# Side-chain substitutions at a nanobody interface with a halobacterial DUF7344 protein

The starting design is a nanobody (VHH) of 113 residues, modelled against helices and adjoining loops of a DUF7344 domain-containing protein from Halobacteria. All structures and binding effects here are computed rather than measured, and may be mistaken.

Target sequence: MTEIRGKIDGQHGPPLDDFFEAMADRHRRHVLYYFREHDEDVASTADLVSFLLEHDSDRPERETVATRLHHVTLPKLADCGLLEYDPRSETVRYRDDHRFEDCIDHSAWTEFQST

Starting nanobody: QVQLQESGGGLVQPGGSLRLSCAASGTTRPLKLLGWYRQAPGKERELVASISRSGIANYAESVEGRFTISRDNVKNTLYLQMNSLKPEDTAMYYCRDVYGSSWGQGTQVTVSS

Backbone model:
Amino acid sequence: MTEIRGKIDGQHGPPLDDFFEAMADRHRRHVLYYFREHDEDVASTADLVSFLLEHDSDRPERETVATRLHHVTLPKLADCGLLEYDPRSETVRYRDDHRFEDCIDHSAWTEFQST
Amino acid sequence: QVQLQESGGGLVQPGGSLRLSCAASGTTRPLKLLGWYRQAPGKERELVASISRSGIANYAESVEGRFTISRDNVKNTLYLQMNSLKPEDTAMYYCRDVYGSSWGQGTQVTVSS
Repeated sequence: MTEIRGKIDGQHGPPLDDFFEAMADRHRRHVLYYFREHDEDVASTADLVSFLLEHDSDRPERETVATRLHHVTLPKLADCGLLEYDPRSETVRYRDDHRFEDCIDHSAWTEFQST
Repeated sequence: QVQLQESGGGLVQPGGSLRLSCAASGTTRPLKLLGWYRQAPGKERELVASISRSGIANYAESVEGRFTISRDNVKNTLYLQMNSLKPEDTAMYYCRDVYGSSWGQGTQVTVSS
């Protein structure tokens, strides 16, 4: 067999299992919805907190949402390979992956039944 | 910002049909998940149908089998074919990018005997 030299760049997106694991949490889903609405792949954590607060009927404190985003939500999304999170700059870079667009949109259908 | 304009509403008898249209203009973004909403007087707006960019449609239980959503990605136009209309379908109908935040004027559908 002839050796085939590297296609070893970042052309592989997250495994399907990691994507569905990411989707199993309301806050992680809403971060994905944020990036579906906005053209930019980069967001501040402050913008994400504002978006999460807008869509949370329990009306949590801003600080509570921000703390969870920082310690739980964004690290898990990064571990799943869906985004890059820099806590020092409070910046998130979304890894757009067209394979998952329809699934995210269908999930949004379920979550946005009343507006 | 995307501007969406609804048309095609009117007065019909129960069992009748209407076809709504929604024309998009002013967009600098690809339209993604498009939807039809309706709002009866004194009620919340509800999402009754959506269609993804790839053509996957979803329907509220109250309209499934009677309404058909479609889109033309070249014209940036959204359609809603409404068949077997009932008085409870009477509402102002709006189209929107489901992820968006702005509303158009809507188009009135009135189903009355």

Residues are numbered sequentially along each chain, without an antibody numbering scheme. In the nanobody's first binding loop, CDR1, R29 forms a salt bridge with target D39, K32 lies against target R36, and L33 rests on target D105. In CDR2, S54 and I56 meet target D102, while S50 and N58 join framework L47 around target W109. CDR3 sets V98 against target F112 and lodges Y99 among helical residues beside it. Each mutant is made from, and compared with, the best design so far, called the parent.

## CDR2 and CDR3 along the target helices

The first mutant combines S52H and Y99E. Binder S52 only grazes target D102 and D105, whereas Y99 contacts target Y33, R36, E37, D105, A108 and F112 and hydrogen-bonds to D105. Computed binding goes down sharply, and no reliable placement emerges. Exchanging a well-packed ring for a carboxylate near acidic residues is a plausible cause, but the histidine may also contribute.

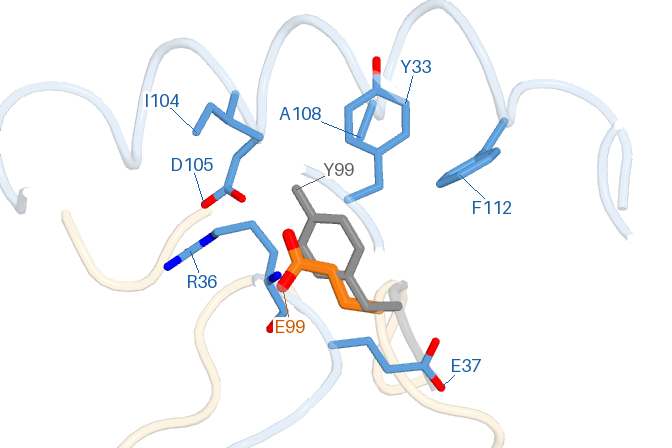
Y99E laid onto the parent's pose near target Y33, R36, E37, D105 and F112, with the old side chain gray, the new one orange and target residues blue. In every panel, a dashed line is a polar contact in that particular model; the discussion ignores those that don't recur across predictions.

S52T adds a methyl group to the serine that skirts target D102 and D105. The mutant is inferior by the score. Its position on the target is uncertain, so contacts offer no explanation, although the site may have little room for anything larger than serine.

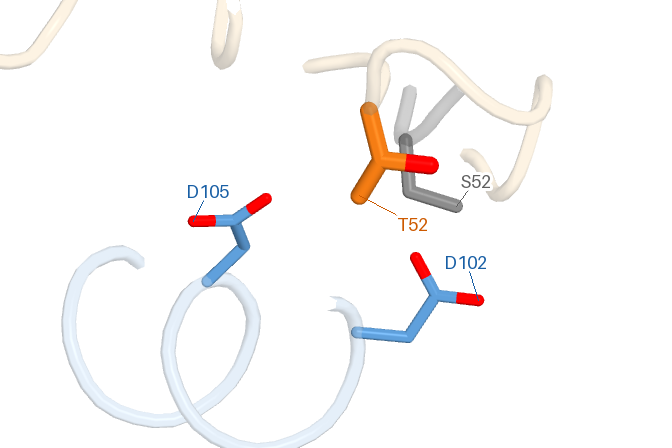
S52T beside target D102 and D105.

G100P alters a CDR3 glycine in marginal contact with target E37. The predicted effect is strongly negative, and the complex cannot be modelled with confidence. Proline restricts the backbone and lacks an amide hydrogen, either of which could disturb the loop that presents binder Y99.

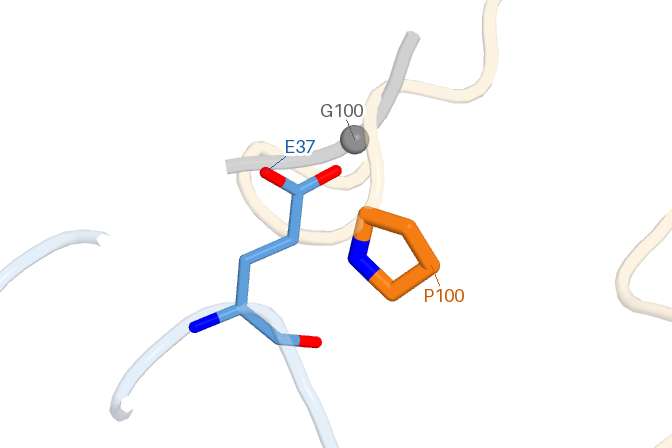
G100P laid onto the parent's pose, with target E37.

Y59R replaces a CDR2 tyrosine that just reaches target W109. Computed binding stays about level, and the parent is retained. The arginine is equally peripheral. Elsewhere, binder R53 gains a salt bridge with target E101 but approaches the positive target R36, changes that may offset each other.

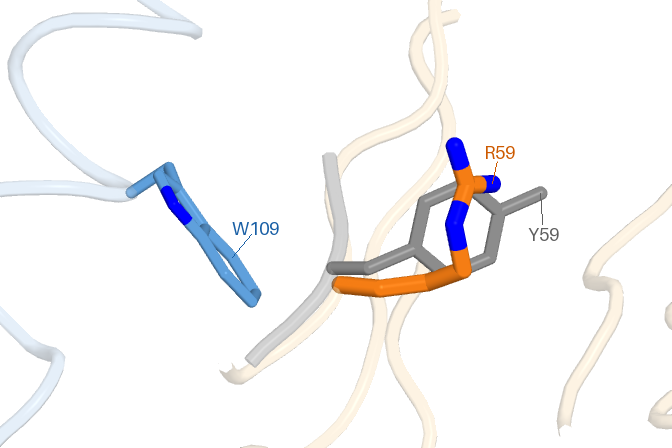
Y59R next to target W109.

T28G and S54R come together: binder T28 has no persistent contact, and S54 hydrogen-bonds to target D102. Computed binding goes up, and this mutant becomes the parent. G28 remains free of the target, while R54 forms salt bridges with target E101 and D102. Binder W103 also settles against target T115, binder D97 nears the like-charged target E37, and Y99 loses its packing with target F112. A cation facing adjacent carboxylates is an attractive explanation, though the substitutions are not separated here.

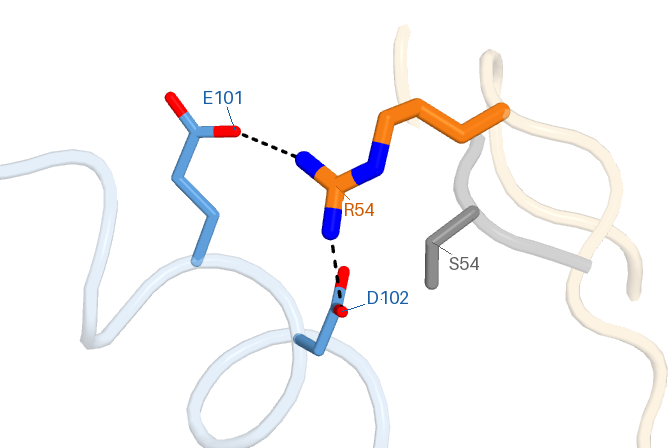
S54R with target E101 and D102.

R54L puts leucine in place of the arginine paired with target E101 and D102. By the score, the result is far inferior, and it has no dependable docked arrangement. Leucine offers neither charge pairing nor a side-chain hydrogen bond, which probably makes it a poor partner for this acidic patch.

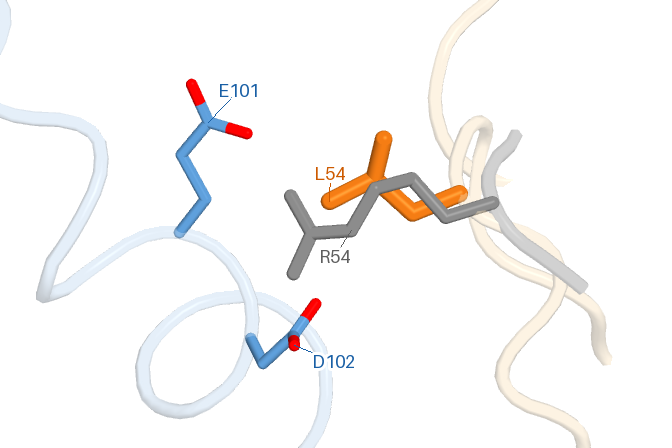
R54L with target E101 and D102.

## CDR1, the target loop around D39 and the interface rim

K32E reverses a charge in CDR1. The parent's lysine forms a salt bridge with target D39 and hydrogen-bonds to the backbone of target R36, but also lies against that arginine's positive side chain. The predicted effect is strongly positive, and the substitution is carried forward. E32 keeps the packing and forms a salt bridge with R36, so relief of repulsion is a likely reason. In the framework, Y37 gains a hydrogen bond to the backbone of target F112 and E44 to target S114, while binder R54 lets go of target E101.

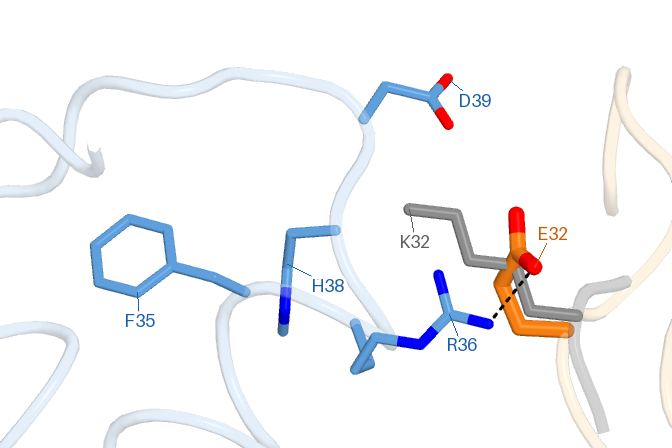
K32E among target F35, R36, H38 and D39.

The next mutant carries R29I and S101A. Binder R29 pairs with target D39 and hydrogen-bonds to the backbone of target E37; S101 lightly brushes target E54. Computed binding goes down. I29 makes no lasting contact, whereas A101 rests against E54. Loss of the arginine's polar contacts seems the likelier cause, but neither substitution is tested alone.

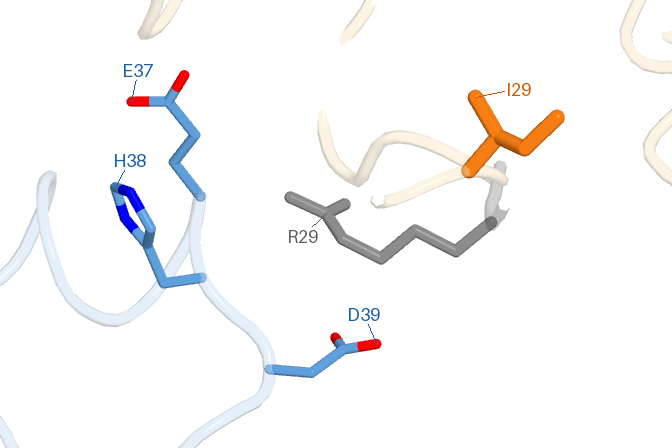
R29I near target E37, H38 and D39.

P30R changes a CDR1 proline that has no stable contact with the target. The mutant is superior by the score and takes over as parent. R30 lies along target E37, H38 and D39, hydrogen-bonds to the backbones of target F35 and H38, and forms a salt bridge with target D41. Its own backbone also bonds to that of E37. Its neighbours adjust: binder G28 makes a main-chain hydrogen bond with target D39, and R29 transfers its salt bridge from D39 to target E37. Arginine's length and hydrogen-bond donors appear well suited to this acidic loop, and removing proline may also free the backbone.

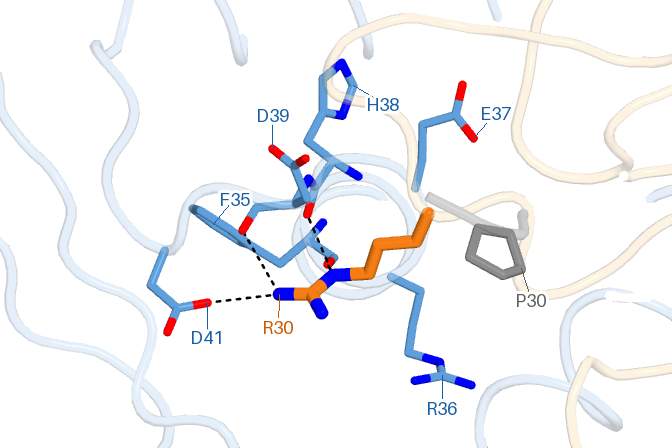
P30R with target F35, R36, E37, H38, D39 and D41, the old binder laid onto the new pose.

Y59H places a smaller ring at the position bordering target W109. The predicted effect is neutral, and tyrosine stays. Histidine scarcely reaches the tryptophan either, which, together with Y59R, suggests that this side chain contributes little.

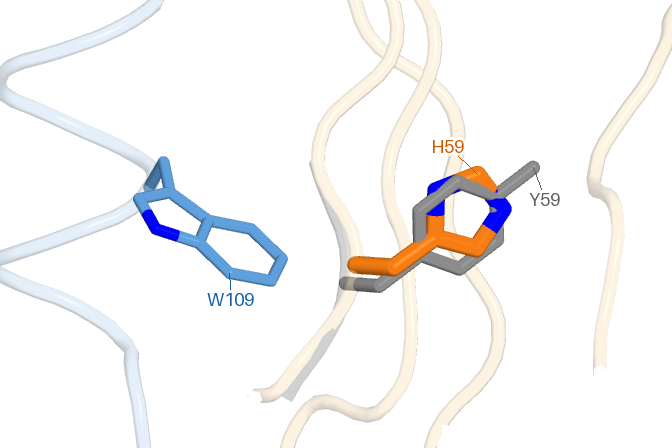
Y59H next to target W109.

G28R is paired with V98A. Binder G28 shares a backbone hydrogen bond with target D39, and V98 sits against target F112. Computed binding drops steeply, leaving no trustworthy model of the complex. Arginine may disfavor a conformation available to glycine, and alanine would cover less of the phenylalanine; their shares cannot be distinguished.

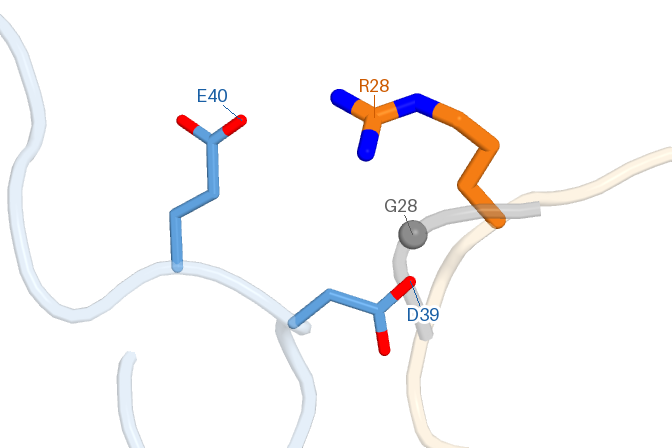
G28R near target D39 and E40.

S101D changes a CDR3 serine that, in this parent, touches and hydrogen-bonds to target E54. The mutant is markedly inferior by the score. D101 leaves E54 and only skims target H55 and T115, as might be expected from repulsion between carboxylates. Binder G28 and R29 also lose contacts with target residues 37 to 39. New contacts from binder R30 to target D39 and from binder Y37 to target W109 apparently do not compensate.

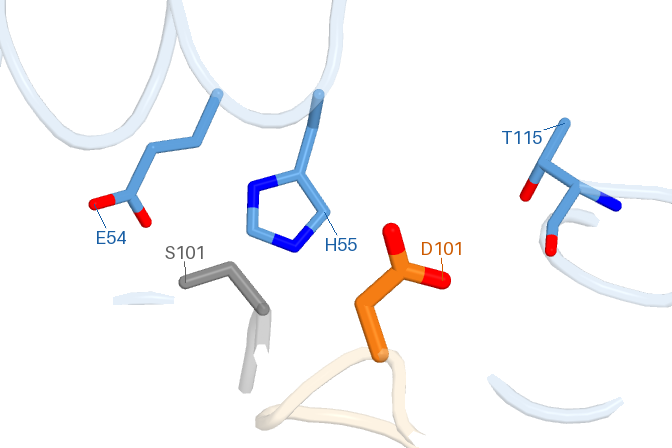
S101D with target E54, H55 and T115.

## Polar contacts around target R36, D41, E54 and D102

E32N removes the charge from the glutamate that lies against target R36 and forms a salt bridge with it. Computed binding is essentially unchanged, and the parent keeps E32. Asparagine still packs against R36 and hydrogen-bonds to its backbone, while nearby CDR1 contacts rearrange, with R30 gaining a salt bridge to target D39. The earlier benefit of K32E may therefore owe more to removing lysine's positive charge than to forming an ion pair.

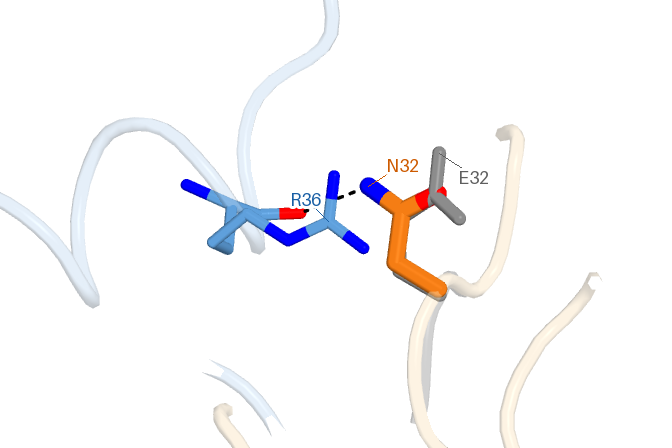
E32N beside target R36.

R54Y substitutes an aromatic residue for the arginine bridging to target D102. A large negative effect is predicted. The tyrosine hydrogen-bonds to target E101, but a neutral hydroxyl seems an inadequate replacement for a positive charge on this surface.

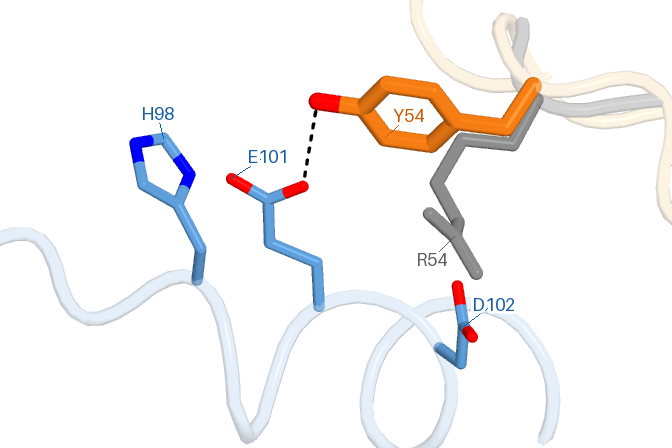
R54Y with target H98, E101 and D102.

In the mutant with E32D and D97N, the partner of target R36 is shortened and a CDR3 aspartate near the like-charged target E37 is neutralized. It proves inferior by the score. D32 retains the salt bridge and N97 hardly contacts E37, so the local contacts do not explain the decline. Binder R30, however, loses its salt bridge with target D41 and approaches target R36, suggesting an indirect cost from either substitution or both.

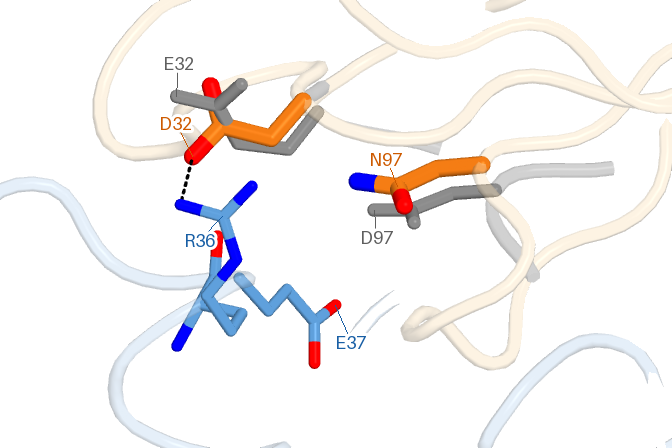
E32D and D97N with target R36 and E37.

R30G removes the side chain that runs along target residues 37 to 39, bonds to the target backbone and pairs with target D41. Computed binding goes down. Glycine keeps only a glancing contact with target E37. Binder G28 loses its bond to target D39, R29 its salt bridge with target E37, and Y99 its bond to the backbone of target D105. Since flexibility alone does not suffice, the benefit of P30R probably depends on the arginine side chain.

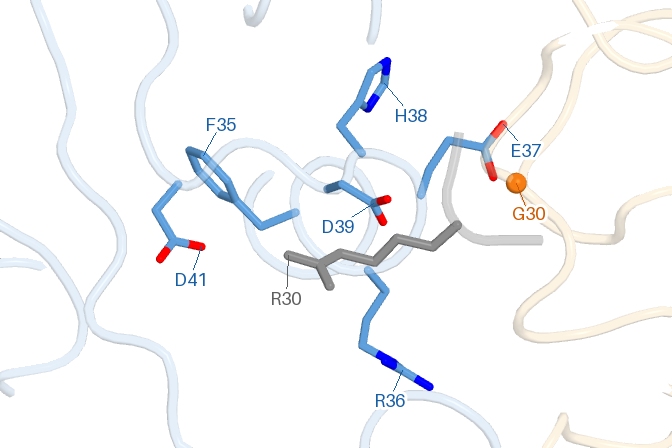
R30G with target F35, R36, E37, H38, D39 and D41.

R54L recurs in the present parent, where the arginine pairs with target D102 alone. The predicted effect is negative. L54 finds no steady partner, and binder I56 loses its contact with D102, again pointing to a need for positive charge here. The penalty is milder than before, perhaps because the revised CDR1 helps hold the nanobody in place.

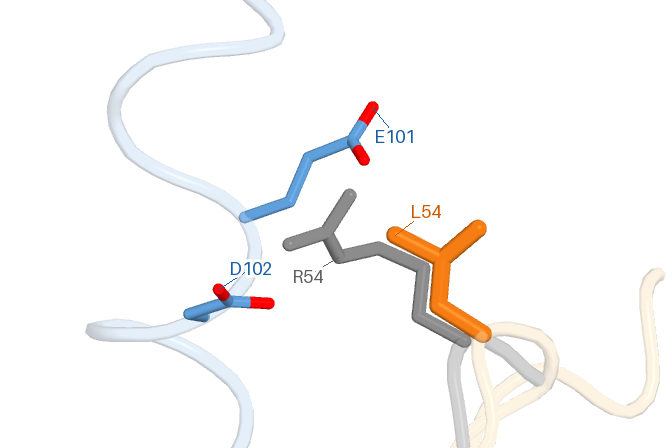
R54L beside target E101 and D102.

S101V gives a branched, nonpolar side chain to the position that hydrogen-bonds to target E54. By the score, mutant and parent are comparable, and serine is kept. Valine lies against target E54 and H55, while binder G100 loses its backbone hydrogen bond to H55. Packing can apparently stand in for polar contacts here, which suggests that the difficulty with aspartate is its charge.

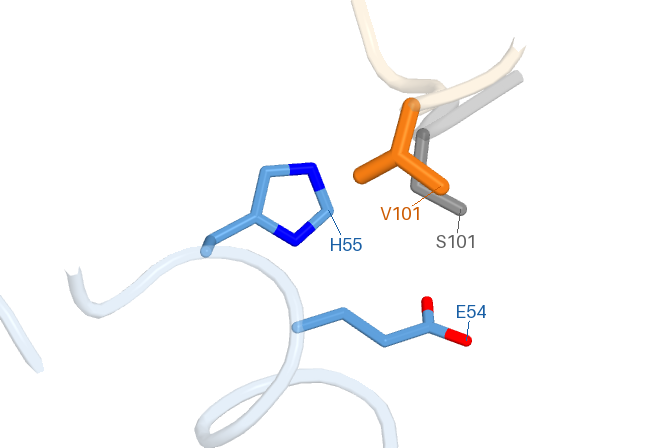
S101V with target E54 and H55.

## The interface as a whole

The best design carries T28G, P30R, K32E and S54R. Its computed binding is far above that of the starting nanobody, and its interface is predicted with confidence.

Final nanobody: QVQLQESGGGLVQPGGSLRLSCAASGTGRRLELLGWYRQAPGKERELVASISRRGIANYAESVEGRFTISRDNVKNTLYLQMNSLKPEDTAMYYCRDVYGSSWGQGTQVTVSS

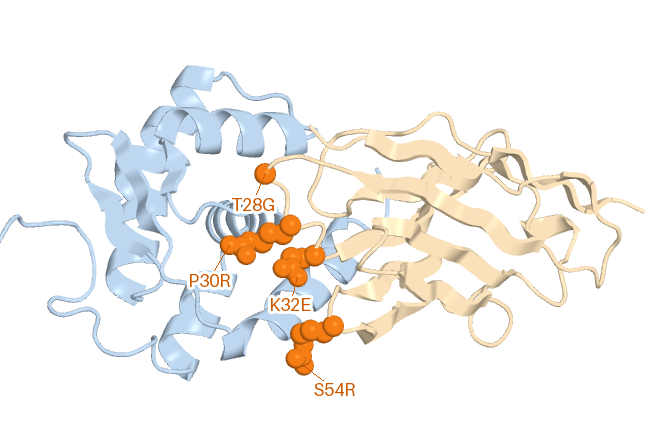
The whole final complex, with the target pale blue, the binder pale orange and the side chains that differ from the start as orange spheres.

The predictions favor a binder that matches this target's charges locally. Arginine suits binder position 30, where it reaches target D41 and the neighbouring backbone, and position 54, where it pairs with target D102. Binder R29, facing target E37, is probably worth keeping too. Position 32 faces the positive target R36 and favors glutamate or neutral asparagine over lysine.

These polar contacts flank a packed centre, in which binder L47, S50 and N58 surround target W109, V98 covers target F112, and Y99 lies among target Y33, R36, E37 and A108. The models support retaining the nonpolar V98 and aromatic Y99, as well as G28, although each is changed only in double mutants. Binder position 59 tolerates arginine or histidine, and position 101 accepts serine or valine. The predictions argue against leucine or tyrosine at binder position 54, glycine at 30, larger side chains at 52, proline at 100, and a negative charge at 101 beside target E54.